# Designing a minibinder against a Morchella acyl-CoA N-acyltransferase

The target is an acyl-CoA N-acyltransferase from Morchella, or possibly one domain of it.

Target sequence: MMSYIPKNRIQLRELQASNLHDFHRIWSNPNATKWTTYGNCSTLSQSQTWLEILLLKNPSSRNYGVFLKESSRMIGIVGCFRTDSEVGYIFVEEFWGRGYASEALGKWLETYGGDGVIGAKVKTGNGASVKVLGKCGFVPVESTEGDNFLAFERKAVKA

Starting binder: SEARREKREELKKLVRERDRISERNRRRAKKLSPEERAALLKADREGMKAFLKKFERIRKRPV

Backbone model:
Amino acid sequence: MMSYIPKNRIQLRELQASNLHDFHRIWSNPNATKWTTYGNCSTLSQSQTWLEILLLKNPSSRNYGVFLKESSRMIGIVGCFRTDSEVGYIFVEEFWGRGYASEALGKWLETYGGDGVIGAKVKTGNGASVKVLGKCGFVPVESTEGDNFLAFERKAVKA
Amino acid sequence: SEARREKREELKKLVRERDRISERNRRRAKKLSPEERAALLKADREGMKAFLKKFERIRKRPV
Repeated sequence: MMSYIPKNRIQLRELQASNLHDFHRIWSNPNATKWTTYGNCSTLSQSQTWLEILLLKNPSSRNYGVFLKESSRMIGIVGCFRTDSEVGYIFVEEFWGRGYASEALGKWLETYGGDGVIGAKVKTGNGASVKVLGKCGFVPVESTEGDNFLAFERKAVKA
Repeated sequence: SEARREKREELKKLVRERDRISERNRRRAKKLSPEERAALLKADREGMKAFLKKFERIRKRPV
């Protein structure tokens, strides 16, 4: 029986303006952005605006690009897109279903998650994201919005 | 340049203000009835749209 060996395929790097092309590839895909509250960036100008907003929210919002170690290609983004206590992520569709989101969110929580409670919200019907959050220790909590979202929290490990 | 730095500081202040408003609204929503919460979240969404239009306008201004 094969034992699990954690993959170490990605590195988190702080977002930069020079990441615009890869950022646009991610945020212009309506299959991915339909699950976000921000919406789709169908034009490069829209992506540039959104990227600049995220850059200005850092460092407190801890928005990081997810890069393949072998190619230095940015394949996703993880961080606090809306409020500093609510993490989100979004990935190039080609990389869905291969454990990259769980790997990136796990690394982000370890390094940048801090000591407090981190929340997450998932639109109903997004079972893939529910699985990712579960793998990363998030548990469901009552949603305060009373809408199409499921709410989750991950608490710091306590002694 | 100085003008570019001043524009970036203007945009940074706008983002920080929007973040403070959103954080406050999230906290207030926890204490509200469902009807009041829905109205607050709708107003917050409209505020976000206005913020994006203002941000885009300033960003595109020549320096």

Every structure and effect on binding described here is a computed estimate, and none has been measured.

## Contacts with target K57 and the T144 loop

The first design combines D19A in binder helix 1 with L52K and K60H in helix 2, and computed binding drops sharply. The binder shifts to another pose, and none of the new side chains holds a lasting contact. Gone are the salt bridge from D19 to target K57, the packing of L52 against target Y38 and the light touch of K60 on target S45. Any of the swaps could be responsible.

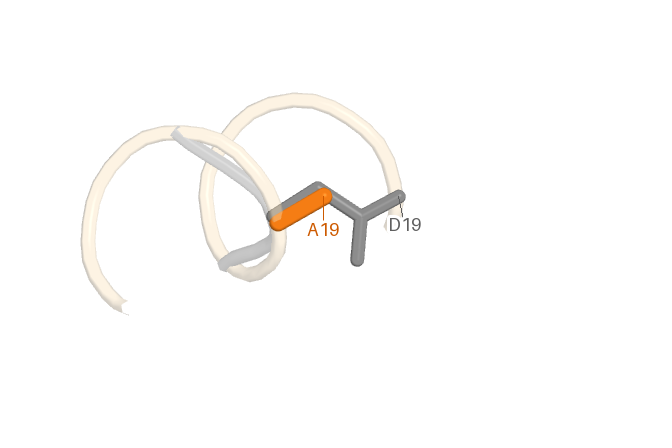
D19A, with the old binder overlaid on the new pose and no target residue near enough to draw; close-ups show old side chains in gray, new ones in orange and target residues in blue. Each close-up shows one of several predicted models, with close polar atoms joined by dashes; the discussion ignores those that don't recur across predictions.

Together, K12R and D19N in helix 1 and L41Y in helix 2 are predicted to be harmless but no help. R12 rests on target L56 as the lysine does. N19 trades the salt bridge for hydrogen bonds to target K57 and D84, while Y41 stays against target E145 and adds a hydrogen bond to target T144. A neutral polar group can apparently stand in for the charge at 19. The parent sequence, meaning the best design so far, stays as it is.

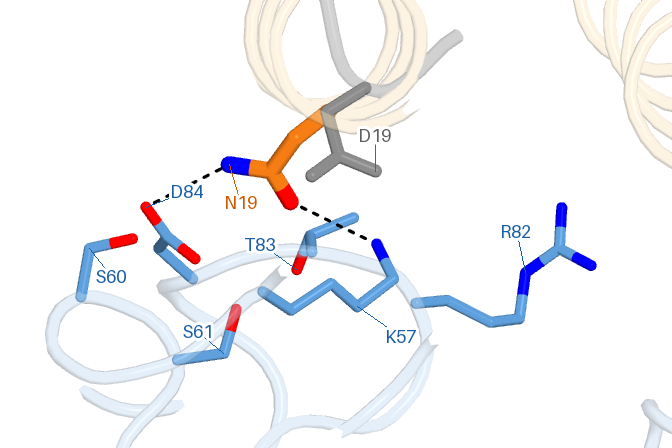
D19N among target K57, S60, S61, R82, T83 and D84.

With L11F, E23Y and R26K, all in helix 1, the design is predicted to bind much worse. In the parent sequence, L11 grazes target L56, E23 grazes target T83, and R26 pairs with target E145 despite the like charges of target R82 and K121 nearby. Now the pose changes: F11 lies in a different patch around target V130, V139 and F152, Y23 has no stable partner, and K26 only brushes target G97 and R98.

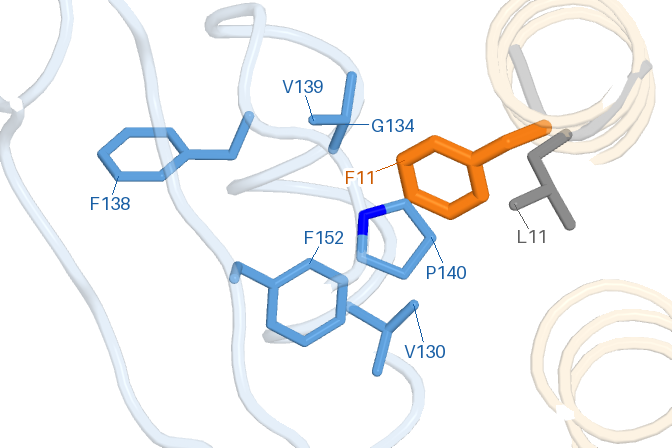
L11F near target V130, V139, P140 and F152, with the old binder overlaid on the new pose.

L41M alone leaves computed binding about level. Methionine, another hydrophobic residue, leans on target E145 just as leucine does. Elsewhere, binder D44 gains a salt bridge to target R82 and binder E56 loses its hydrogen bond to target T49, changes that may offset each other.

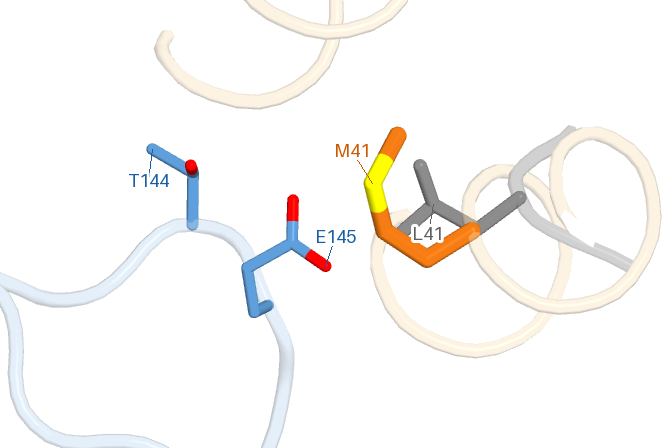
L41M beside target T144 and E145.

R37L, in helix 2, is expected to make little difference to affinity. The arginine lies against target T144 and hydrogen-bonds to its backbone, whereas leucine keeps only the packing. That bond therefore seems to be worth little.

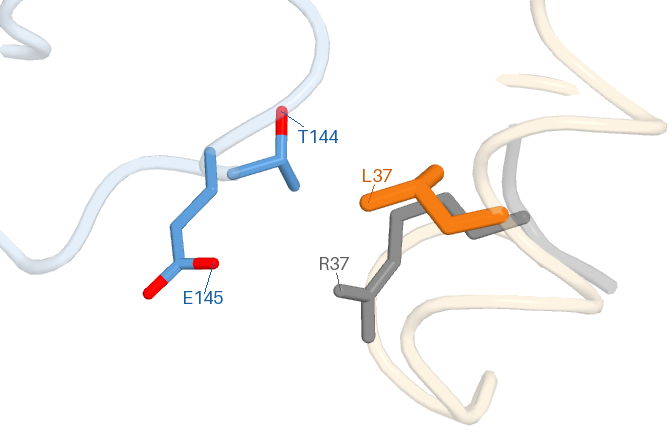
R37L next to target T144 and E145.

## Facing the target helix from S45 to K57

Combining L11I, V15L and R26A in helix 1 is predicted to diminish binding greatly. The binder can no longer be placed reliably, so the new contacts are unknown. In the parent sequence, V15 nestles against target L56 and K57, L11 skims target L56, and R26 supplies the salt bridge to target E145. Crowding at 15 and loss of that bridge are both possible causes.

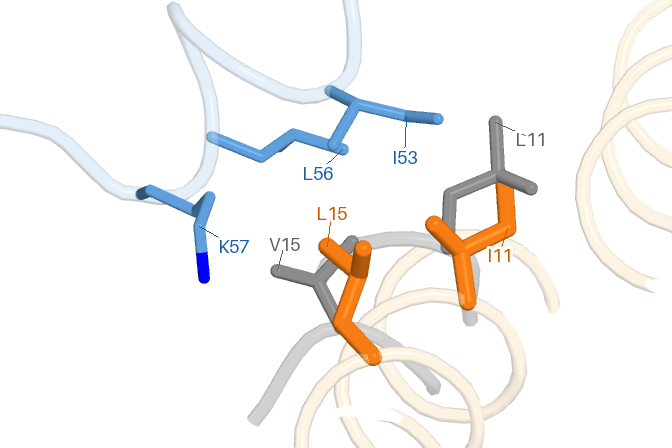
V15L and L11I with target I53, L56 and K57.

The single swap E56A in helix 2 is expected to reduce affinity. The glutamate accepts hydrogen bonds from target S45 and T49, which alanine's methyl group cannot do. Binder R59 also loses its bonds to those same residues, suggesting that E56 helps hold a shared polar network together.

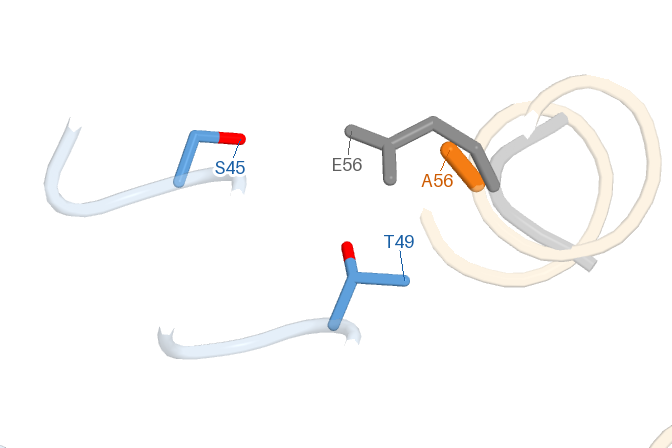
E56A opposite target S45 and T49.

When L11V and R26Y in helix 1 join F55L in helix 2, computed binding goes far down. No trustworthy pose emerges to explain why. The swaps shorten a side chain near target L56, remove the charge that pairs with target E145, and replace the ring that covers target T49, E52, I53 and L56. Their separate effects cannot be told apart.

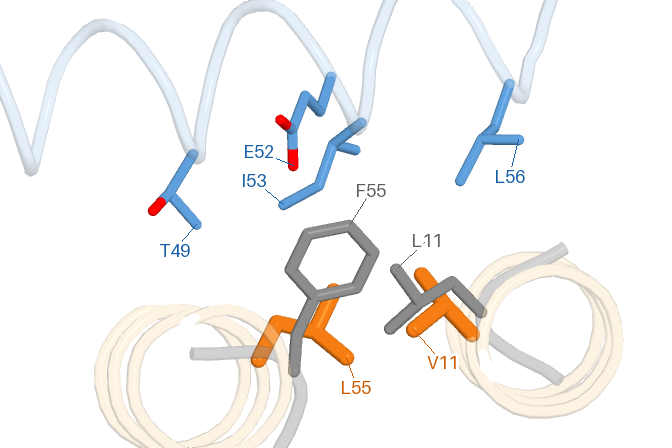
F55L and L11V with target T49, E52, I53 and L56.

F55Y by itself is predicted to be very harmful. Tyrosine still lies against target T49, I53 and L56, and its hydroxyl forms a hydrogen bond with target E52, while binder R59 stops packing against that glutamate. The contacts do not fully explain so large a loss. One possibility is that the hydroxyl intrudes on a site better suited to a purely nonpolar side chain.

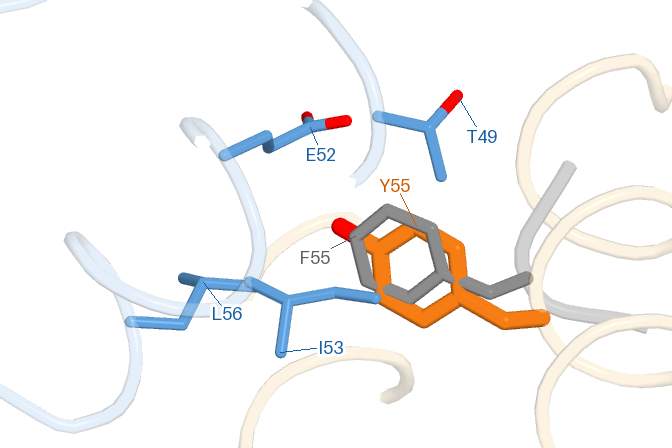
F55Y among target T49, E52, I53 and L56.

A design carrying K12F, V15A and L41M is predicted to bind far worse. F12 keeps the lysine's contact with target L56, but the small A15 no longer holds on to target L56 and K57, and M41 loses touch with target E145. Since L41M is neutral alone, suspicion falls on the helix 1 swaps, perhaps through a gap left at 15.

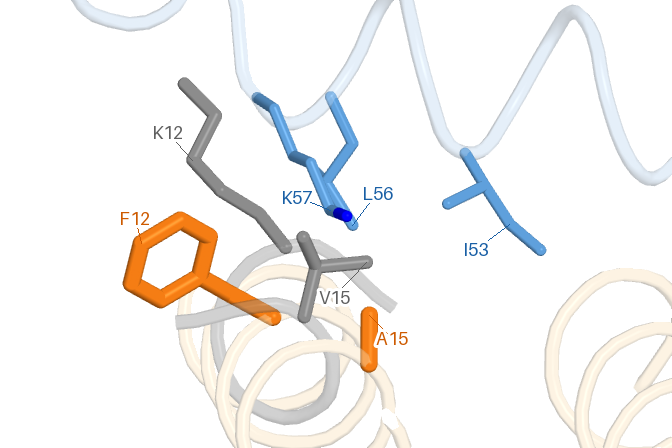
V15A and K12F near target I53, L56 and K57.

Back in helix 2, R37K leaves computed binding essentially unchanged. Lysine gives up the hydrogen bond to the backbone of target T144 and only grazes target T144 and G146. As with leucine, the result suggests that this position contributes little.

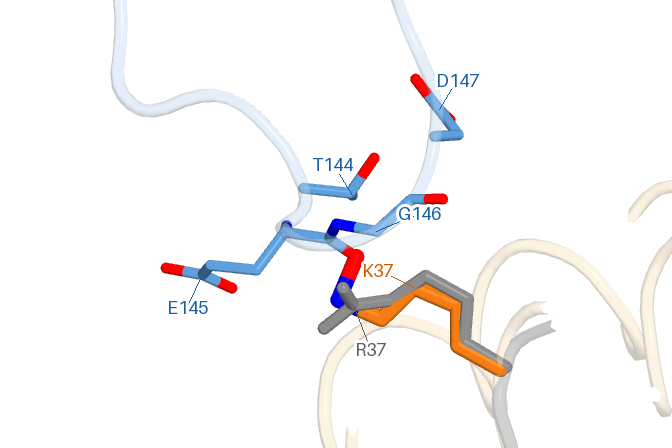
R37K by target T144, E145, G146 and D147, with the old binder overlaid on the new pose.

R8H and D19V in helix 1, paired with F55Y, are expected to reduce affinity severely. The binder settles differently: position 8 moves from target L56 to target S45 and Q46, and V19 meets target L56 in place of the salt bridge to target K57. Y55 hydrogen-bonds to target Y38 and rests on target I53. F55Y is costly even alone, so this says little about the other swaps.

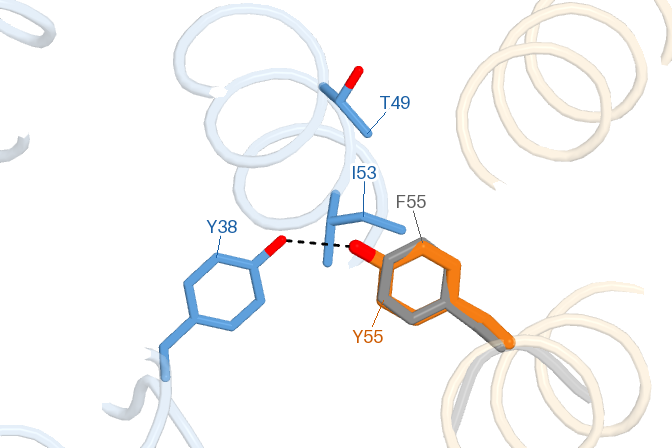
F55Y with target Y38, T49 and I53, the old binder overlaid on the new pose.

## Around target R82 and Y38

The helix 1 swaps L11M, K12V and S22D are predicted to boost binding. Where S22 has no steady partner, D22 forms a salt bridge with target R82, and binder D44 pairs with that arginine too. V12 keeps the contact with target L56, and M11 lightly touches target E52 and L56. Binder M48 reaches target W50, although binder R8 leaves target L56, binder E56 loses its bond to target T49, and binder R18 comes near the like charge of target R82.

The added negative charge is a plausible source of the gain, but no design tests it alone. All three swaps are carried into the new parent sequence.

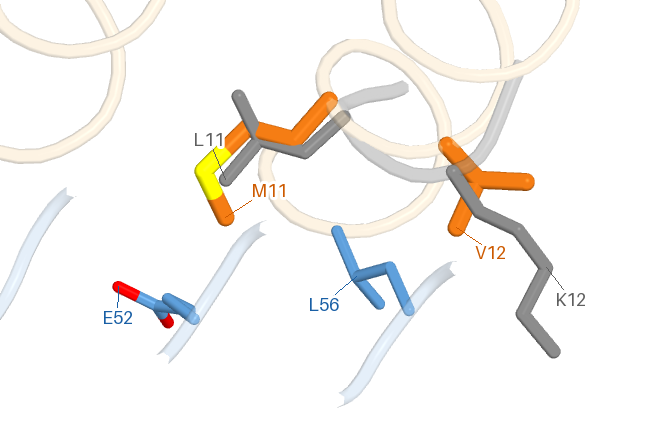
K12V and L11M beside target E52 and L56.

Next come M11L and A29F in helix 1 with E56Q in helix 2, and computed binding goes down. L11 only skims target L56, while F29 turns a faint contact with target T144 into real packing. Q56 keeps a hydrogen bond to target S45 but no longer rests on target T49, and binder R59 loses its bonds to target S45. This echoes E56A and hints that the charge at 56 helps position R59, though the other swaps may contribute.

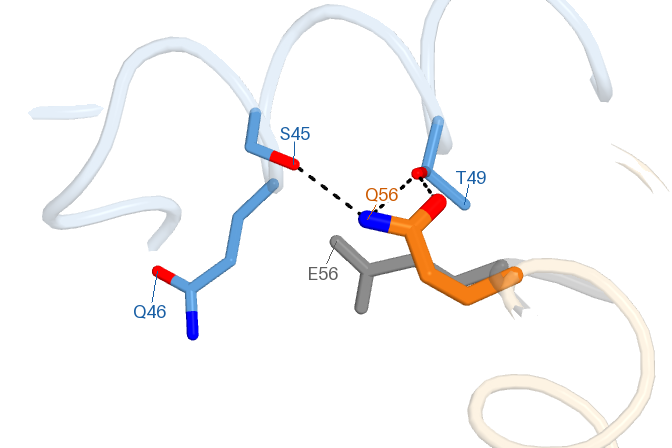
E56Q near target S45, Q46 and T49.

D22Y in helix 1, with D44N and L52R in helix 2, is predicted to diminish binding. Both aspartates give up their salt bridges to target R82. Y22 hydrogen-bonds to that arginine and lies against it and target T83, whereas N44 finds no lasting partner. R52 stays against target Y38 and adds a bond to its backbone. The new hydrogen bonds probably fail to repay the lost charge pairing.

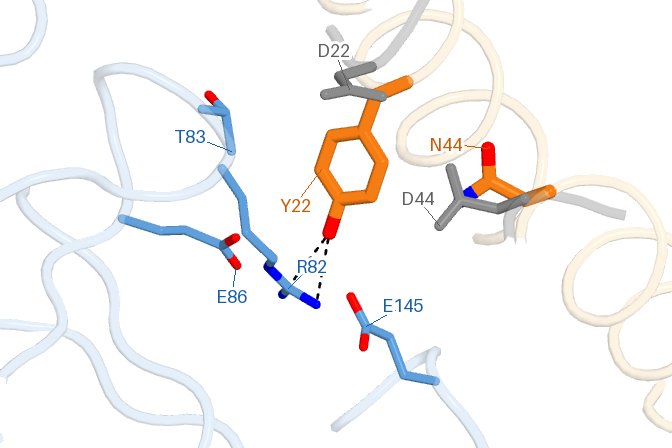
D22Y and D44N around target R82, T83, E86 and E145.

Changing helix 2 with L41T, L52Y and E56T is expected to reduce affinity drastically. The pose is too uncertain to read. In the parent sequence, L41 brushes target E145, L52 sits against target Y38, and E56 engages target S45 and T49. Losing the glutamate fits the earlier results at 56, but the bulky tyrosine or the threonine at 41 could also matter.

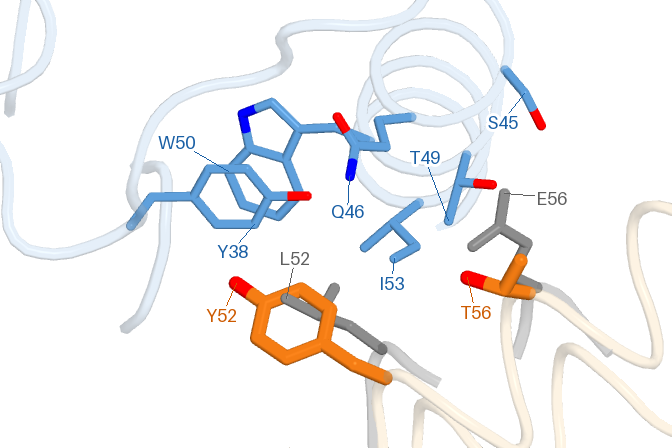
L52Y and E56T near target Y38, S45, T49 and W50, with the variant overlaid on the parent sequence's pose.

With L52V as the only swap, the design is predicted to bind better. Valine keeps the contact with target Y38. Binder E56 regains its hydrogen bond to target T49 and binder R16 gains one to the backbone of target L56, while binder M48 leaves target W50. The shorter hydrophobic side chain may let the helices seat more comfortably. V52 becomes part of the parent sequence.

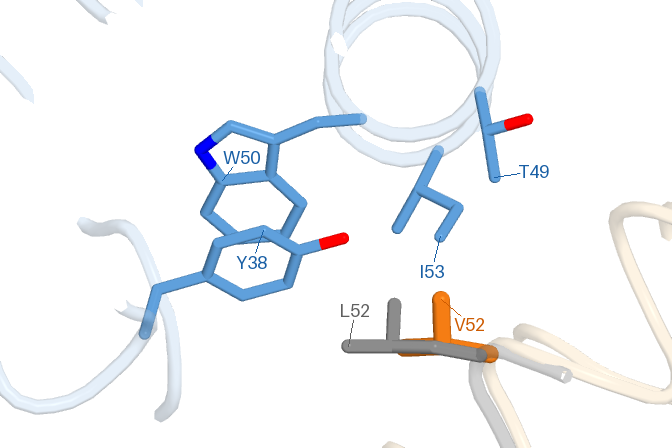
L52V among target Y38, T49, W50 and I53.

## The patch around target I53

F55V is predicted to be harmless, with no clear gain. The phenylalanine spans target E52, I53 and L56, whereas valine contacts target T49 and I53. Binder R8 and M11 settle against target L56 and E52 respectively, perhaps compensating, though binder V12, R26 and E56 each lose some contact. Set beside F55Y, this suggests that the site tolerates a smaller nonpolar residue more readily than an added hydroxyl. The parent sequence keeps F55.

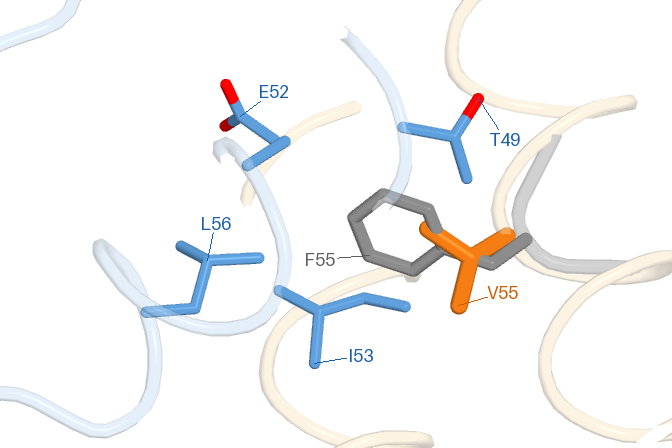
F55V facing target T49, E52, I53 and L56.

Combining R26H in helix 1 with M48F and F55V in helix 2 leaves computed binding about where it is. H26 lies against target T83, as the arginine does in this parent sequence. F48 retains the methionine's contacts with target Y38 and R82 and adds target W50, while V55 again meets target T49 and I53. Binder E56 loses its bond to target T49, and the extra aromatic packing brings no net benefit, so these swaps are not kept.

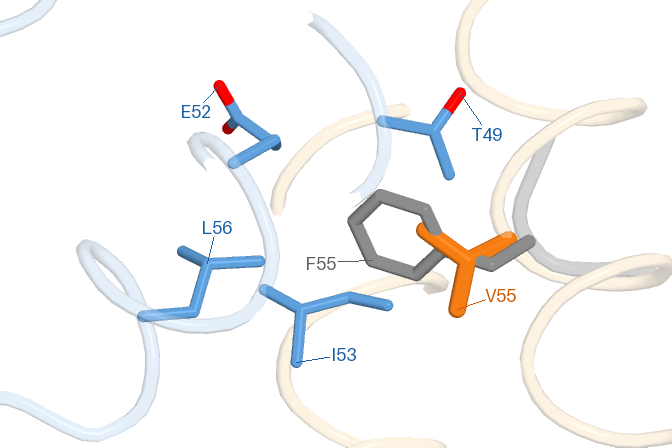
F55V in the design with R26H and M48F, shown with target T49, E52, I53 and L56.

## What this target wants

The best design carries L11M, K12V, S22D and L52V. It has a confidently modelled interface and is predicted to bind far better than the starting binder.

Final binder: SEARREKREEMVKLVRERDRIDERNRRRAKKLSPEERAALLKADREGMKAFVKKFERIRKRPV

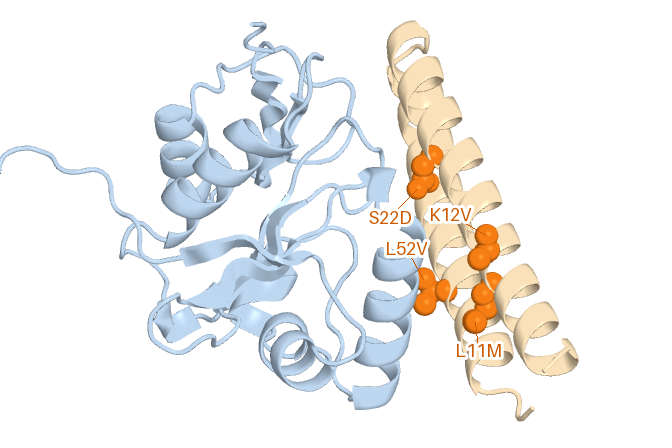
The whole final complex, with the target in pale blue, the binder in pale orange and side chains that differ from the start as orange spheres.

The predictions favor a nonpolar center with polar contacts around it. Binder V12, V15, F51 and F55 cover target I53 and L56, while binder M48 and V52 meet target Y38. Valine is preferred to leucine at 52, phenylalanine or valine serves at 55, and both designs that change V15 fare poorly, albeit with other swaps present.

They also favor acidic side chains facing the target's positive charges: D22 and D44 toward target R82, and D19 toward target K57, where asparagine also appears acceptable. Binder E56 and R59 are best kept together for their hydrogen bonds to target S45 and T49. Binder positions 37 and 41, by the target's T144 loop, tolerate some variation but yield no gain.

The clearest things to avoid are tyrosine at 55 and loss of the glutamate at 56. Combinations that strip the acids from around target R82, or put a long charged or aromatic residue at 52, are also disfavored. An added hydrogen bond or ring contact is not enough by itself to raise predicted affinity.